# Substitutions in a nanobody designed against an AsnC/Lrp ligand binding domain

The target was the transcription regulator AsnC/Lrp ligand binding domain-containing protein from Polymorphobacter.

Target sequence: MQTFFIFVSCRRGQTYTVGRAILKEVPGVKEVSSISGKWDLLVQLAVDEARDVGELINERLAAIEGIRKTKTLVAYYVYNPEDVFF

Starting nanobody, numbered sequentially along the chain: QVQLQESGGGLVQTGGSLRLSCKASGRTSSIKSMAWSRQAPGKQREFVASILWSNGYTYYSGSVKGRFTVSRDNAKETVYLQMNDLKPEDSAVYYCAAMDEDVFDTDPDDYDYWGRGTQVTVSS

All structures and binding outcomes described here were predicted by computation, and none was measured in an experiment.

## 1. F104→P

In the nanobody's CDR3, F104 lay against target T72 and shared a backbone hydrogen bond with it. Substituting proline was predicted to impair binding, and the variant could not be placed on the target with confidence. Proline has no amide hydrogen and restricts the backbone, so it may have disrupted pairing with the target strand, besides removing the aromatic ring.

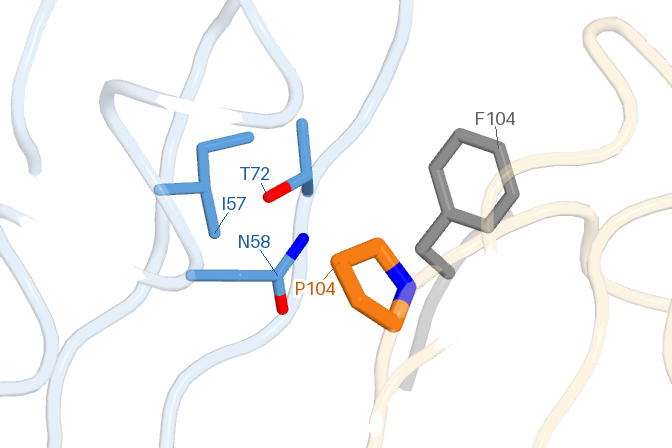
F104→P near target I57, N58 and T72, with the old side chain in gray, the new one in orange and target residues in blue. In every panel, a dashed line is a polar contact in that particular model; some don't hold up in repeat predictions, and the text doesn't count them.

## 2. D105→M

D105, the next residue in CDR3, rested on target K71 and formed a salt bridge with it. With methionine here, predicted affinity increased, and the variant became the best design so far.

M105 touched both K71 and W39 of the target. The pose shifted: binder F47 reached target N58 and binder Y57 reached target Q2, while binder D107 and D110 lost their salt bridges to target K69 and K38, respectively. A flexible, nonpolar side chain may have suited the tryptophan ring and the lysine's hydrocarbon stem better than a charge did, though the shift could also have contributed.

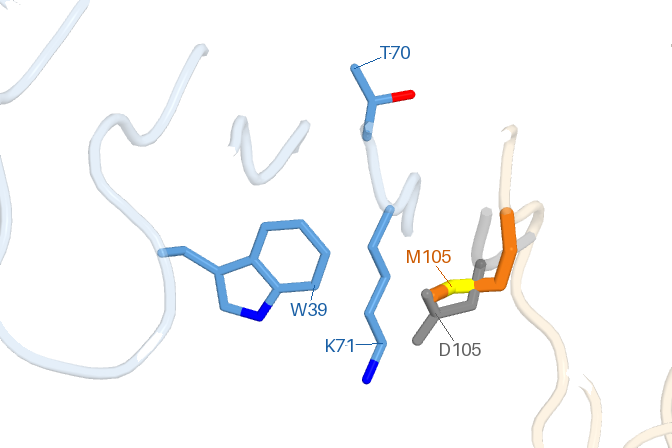
D105→M with target W39, T70 and K71.

## 3. Y59→L

Y59, in CDR2, sat against G54 on a target helix. Leucine left predicted binding about the same and was not kept. It touched target V53, G54 and I57, but binder F104 came away from that helix's I57 and N58, and binder D110 from target K69. The local gains and the losses elsewhere may have cancelled.

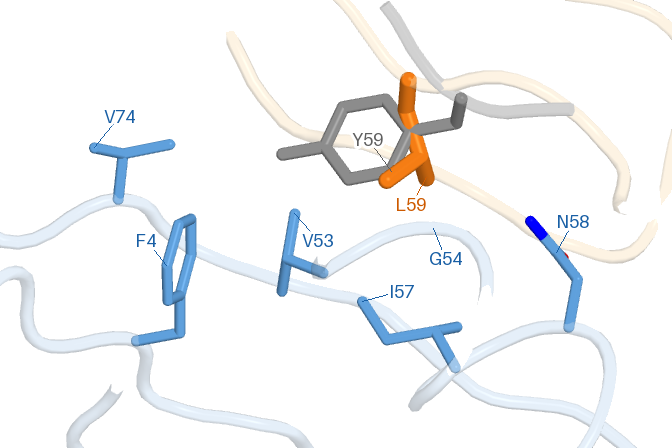
Y59→L with target F4, V53, G54, I57, N58 and V74.

## 4. T106→S

T106 in CDR3 was hydrogen bonded to target T70, both backbone to backbone and through side chains. The substitution to serine was expected to help binding, and this variant took over as the best design so far.

S106 preserved those bonds and also packed against T70. Removing threonine's methyl group while keeping its hydroxyl probably let the residue settle closer to the strand. The predicted gain came despite binder F47 and Y60 losing contact with target N58, and binder K65 with target D52.

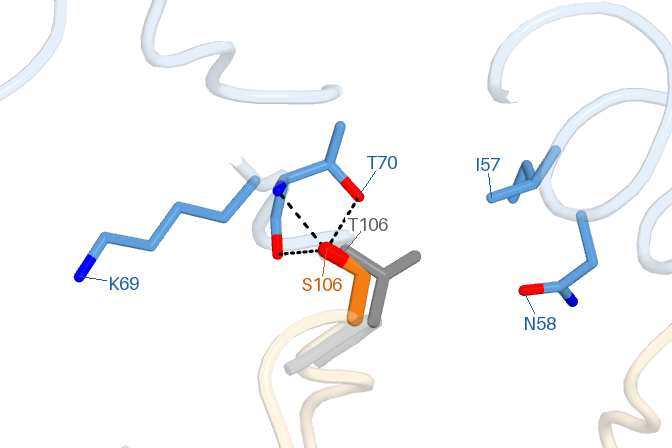
T106→S with target I57, N58, K69 and T70.

## 5. S54→I, F104→L and M105→S

In CDR2, S54 formed a hydrogen bond with target Y76. In CDR3, F104 now touched target I57, N58 and T72, and M105 lay on target W39 and K71. Together, the substitutions brought a large predicted loss.

I54 found no stable partner, L104 retained only the backbone bond to T72, and S105 touched only K71. The pose moved, and the salt bridges from binder E101 to target K71 and binder D110 to target K69 disappeared. Reduced nonpolar contact in CDR3 was a plausible cause, but this variant could not separate the substitutions.

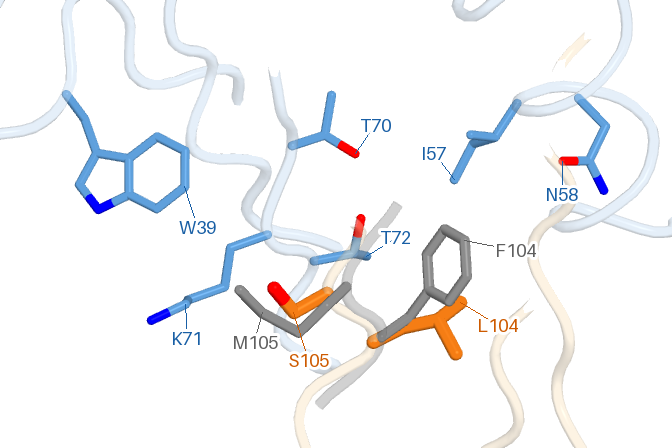
F104→L and M105→S with target W39, I57, N58, T70, K71 and T72.

## 6. Y57→W

Y57 in CDR2 rested on F4, a strand residue of the target. The tryptophan variant was predicted to bind more weakly. W57 still touched F4, but its larger ring found no further partners. Elsewhere, binder F47 gained contact with target N58 and binder Y59 with target V53, so the contacts did not explain the decline.

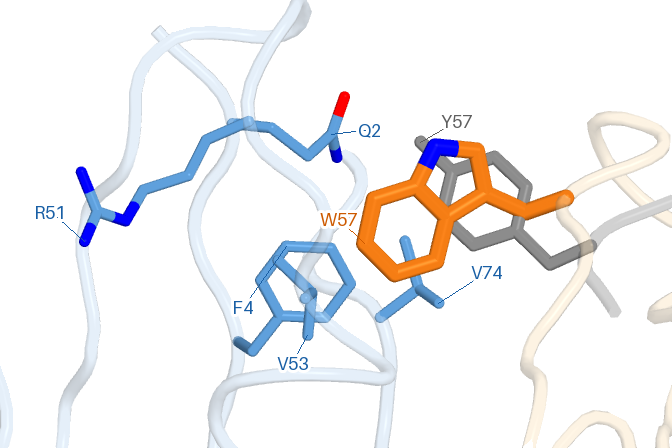
Y57→W with target Q2, F4, R51, V53 and V74.

## 7. F104→Y

The binder's F104 spanned the target's helix, at I57 and N58, and its strand, at T72. With tyrosine, predicted affinity decreased sharply, and no reliable binding pose emerged. The only chemical difference was a hydroxyl at the tip of the ring, which may have lacked room or a hydrogen bonding partner between helix and strand.

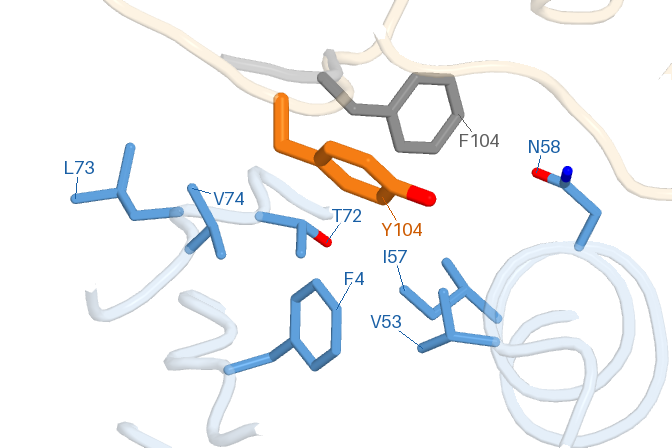
F104→Y with target F4, V53, I57, N58, T72, L73 and V74.

## 8. V103→S

V103 in CDR3 made contact with target K71 and L73. Serine was expected to hurt binding. S103 stayed on K71 but no longer reached L73, and binder M105 lost target W39. In this setting, a small polar residue probably covered the strand's nonpolar surface less well than valine.

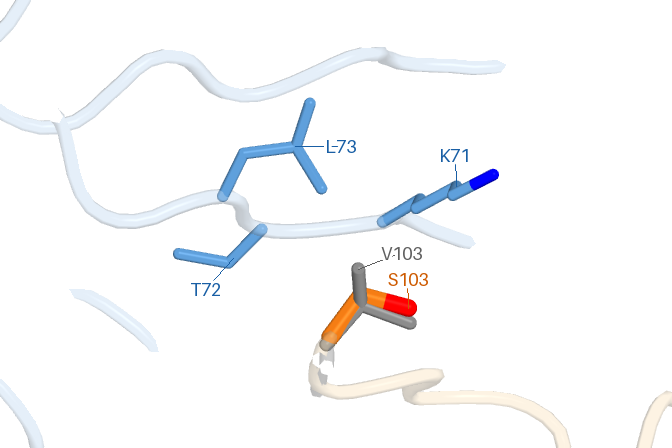
V103→S with target K71, T72 and L73.

## 9. D107→G

D107 in CDR3 leaned on target K69. Replacing it with glycine was predicted to impair binding severely.

G107 formed a backbone hydrogen bond with target T70, and the pose shifted. Some contacts appeared, including a hydrogen bond from binder N55 to target Y76, but binder Y57 left target F4, and binder F104 left target I57 and N58. Glycine's flexibility, or the missing negative charge near the lysine, may have let the loop move at the expense of this aromatic packing.

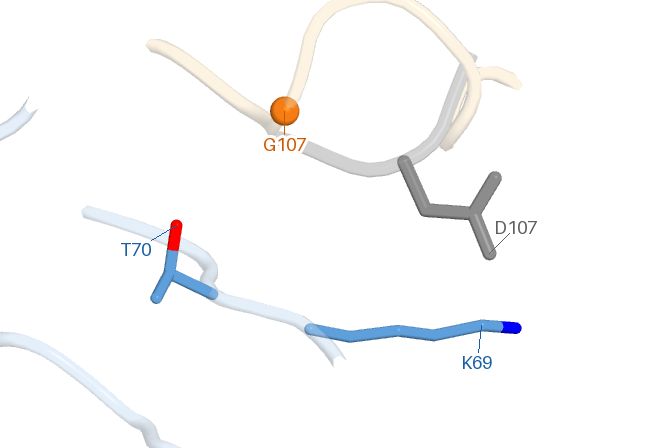
D107→G with target K69 and T70.

## 10. F104→L

This time leucine alone replaced F104, the binder residue touching target I57, N58 and T72. The result was a large predicted loss.

L104 kept the backbone bond and packing with T72 and reached target F4, but lost the helix contacts. In the shifted pose, binder Y57 lost F4, and binder M105 lost target W39 and K71, although it gained a backbone bond to T72. Taken with proline and tyrosine, this suggested that the site needed phenylalanine's flat, wholly nonpolar ring. This substitution could also have accounted for much of the predicted loss in variant 5.

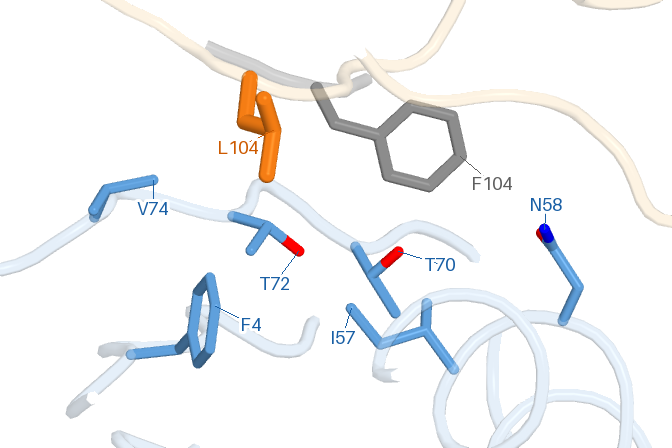
F104→L with target F4, I57, N58, T70, T72 and V74.

## 11. Y59→N

In the best design so far, binder Y59 only grazed the target around F4, V53, G54, I57, N58, T72 and V74. Asparagine made little difference to predicted affinity and was not adopted here.

N59 formed a hydrogen bond with target N58. The backbone of binder Y60 also bonded to N58, and binder D102 to target Y76, while binder F104 lost target I57 and N58. The new polar contacts seemed roughly to offset the lost packing.

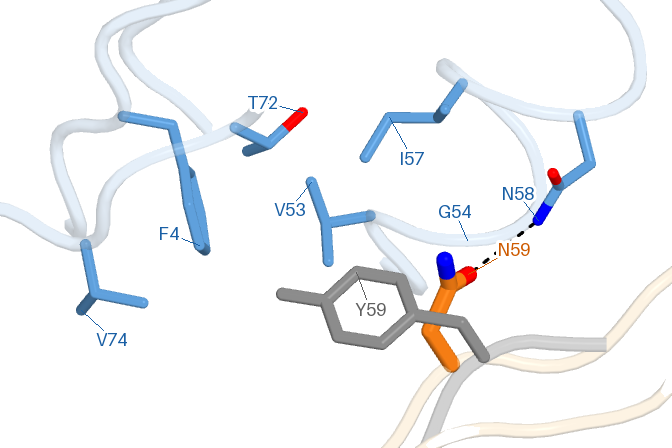
Y59→N with target F4, V53, G54, I57, N58, T72 and V74.

## 12. Y57→W, Y59→N and V103→S

Three earlier substitutions were combined, at binder positions where Y57 touched target F4, Y59 made only glancing contacts, and V103 touched target K71 and L73. The variant was predicted to bind more tightly and became the best design so far, although none of its substitutions had been a predicted gain alone.

W57 now spread across target F4, V53, I57, T72 and V74, a largely nonpolar patch formed by helix and strands. N59 sat against target G54 and hydrogen bonded to target N58, while S103 touched K71. Binder F47 and Y60 regained N58, and binder S54 packed against target Y76. Binder F104 lost N58, and binder M105 lost target W39.

One possible explanation was that shrinking residue 59 made room for the tryptophan to reach the patch. No variant tested that pair without S103, however, so the credit belonged to the combination.

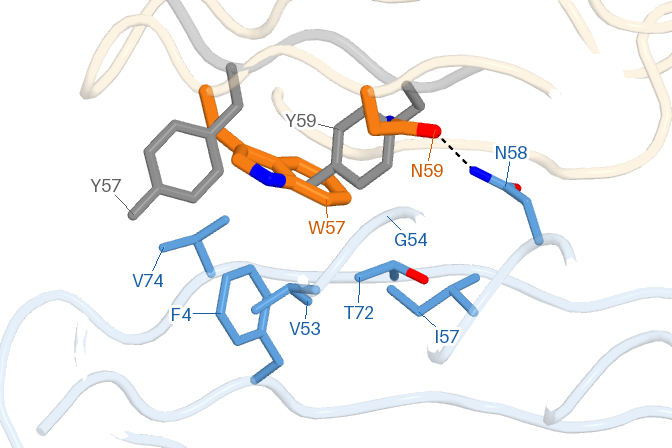
Y57→W and Y59→N with target F4, V53, G54, I57, N58, T72 and V74.

## 13. N59→L

The binder's N59 touched target G54 and hydrogen bonded to target N58. Predicted affinity decreased steeply with leucine.

L59 touched only target V53. Binder W57 lost target I57 and T72 while picking up Q2, and binder K65 lost its salt bridge to target E59. Leucine could not make asparagine's side chain hydrogen bond and may have displaced the tryptophan. It had been tolerated alongside binder Y57 in variant 3, so the preference at position 59 appeared to depend on the surrounding residues.

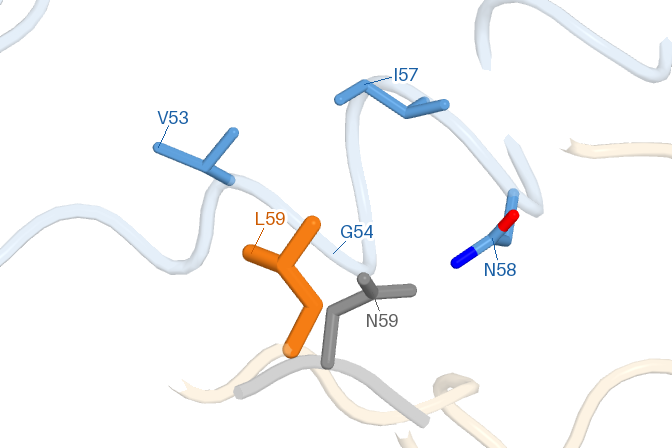
N59→L with target V53, G54, I57 and N58.

## 14. W57→S, D107→Q and D110→W

Binder W57 covered the patch around target F4, while in CDR3, D107 touched target K69 and D110 formed a salt bridge with it. Changing all three was expected to hurt binding badly, and the variant had no dependable pose. It gave up a broad aromatic surface and both negative charges near K69. Either loss could have mattered, and their shares remained unknown.

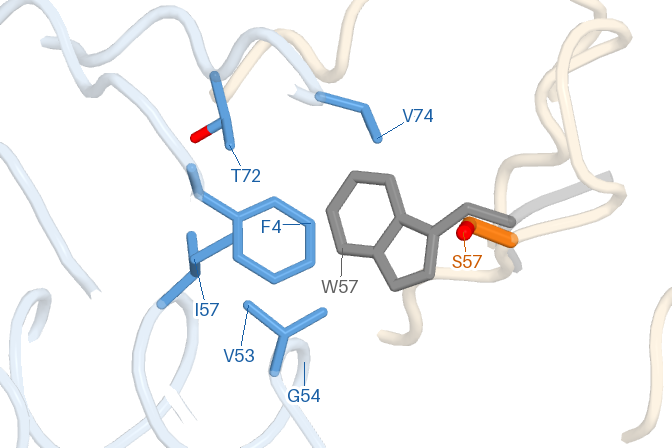
W57→S with target F4, V53, G54, I57, T72 and V74.

## 15. E101→W, M105→K and S106→Q

In CDR3, E101 formed a salt bridge with target K71, M105 rested on that lysine, and S106 was hydrogen bonded to target T70. This variant was predicted to bind far more weakly, and its position on the target was uncertain. Removing an acid and adding a lysine near K71 could have caused repulsion, and glutamine may have been too long to fit beside T70. None of these effects was isolated.

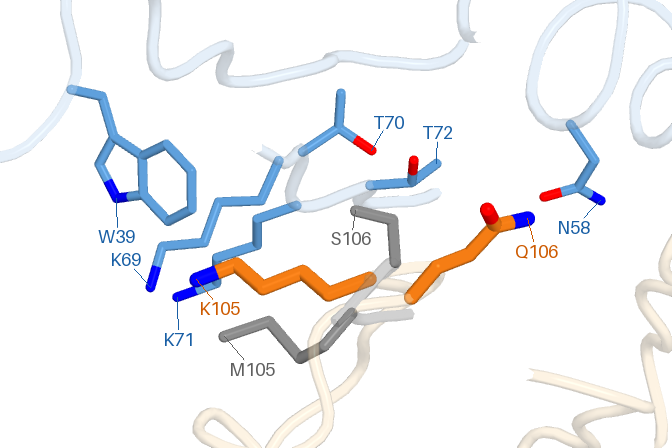
M105→K and S106→Q laid onto the earlier design's pose, with target W39, N58, K69, T70, K71 and T72.

## 16. L52→Q

L52 in CDR2 only brushed target V74. The substitution to glutamine produced a large predicted loss.

Q52 remained at a glancing distance from target V74 and Y76. Binder S54 lost its packing on Y76, and binder K65 its salt bridge with target E59. These modest changes did not readily explain the size of the effect. Leucine may have supported the shape of CDR2 in a way that a polar side chain could not.

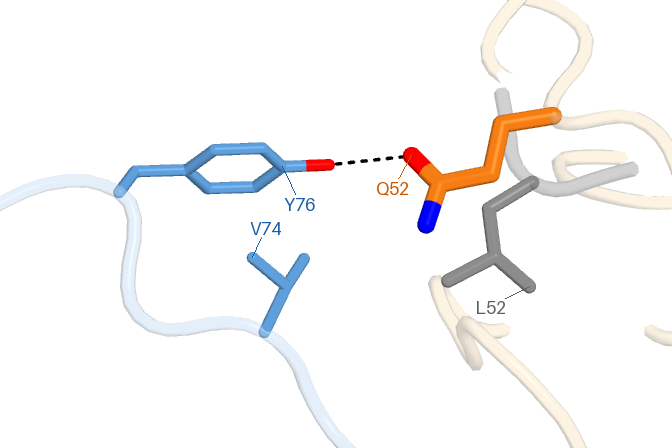
L52→Q with target V74 and Y76.

## The final design and what the target favored

Variant 12 was the best design overall, carrying Y57→W, Y59→N, V103→S, D105→M and T106→S. It was predicted to bind far more tightly than the starting nanobody, with a confidently modelled interface.

Final sequence: QVQLQESGGGLVQTGGSLRLSCKASGRTSSIKSMAWSRQAPGKQREFVASILWSNGWTNYSGSVKGRFTVSRDNAKETVYLQMNDLKPEDSAVYYCAAMDEDSFMSDPDDYDYWGRGTQVTVSS

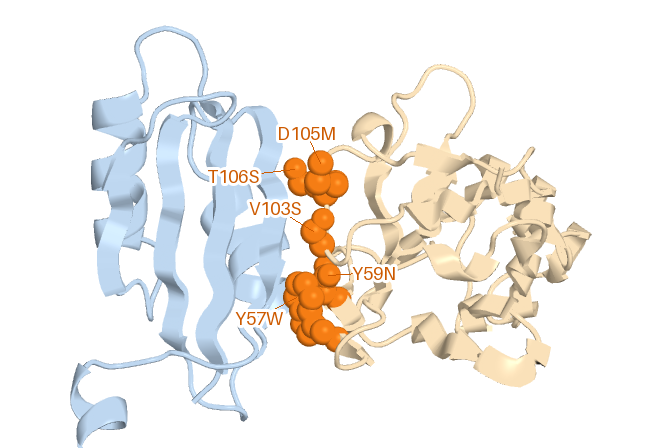
The whole final complex, with the target in pale blue, the binder in pale orange and side chains that differ from the start as orange spheres.

The predictions favored a CDR3 running along the target strand from K69 to T72, held by backbone hydrogen bonds from binder positions 104 and 106. Position 104 needed phenylalanine, against target I57 and T72. Position 106 did best with a small hydroxyl side chain beside target T70, and position 105 with nonpolar methionine on target K71. Acidic residues at binder 101, 107 and 110 accompanied the target's lysines, though only 107 was tested alone.

In CDR2, the predictions favored tryptophan at 57 over the target's F4, V53, I57, T72 and V74, with asparagine at 59 bonding to target N58. That advantage appeared only when both were introduced together with serine at 103. Framework residues completed the interface, with binder F47 and Y60 at target N58 and binder K65 paired with target D52 and E59.

The binder substitutions to avoid, according to the predictions, were proline, tyrosine or leucine at 104, glycine at 107, leucine at 59 alongside W57, and glutamine at 52, even though the leucine there hardly touched the target.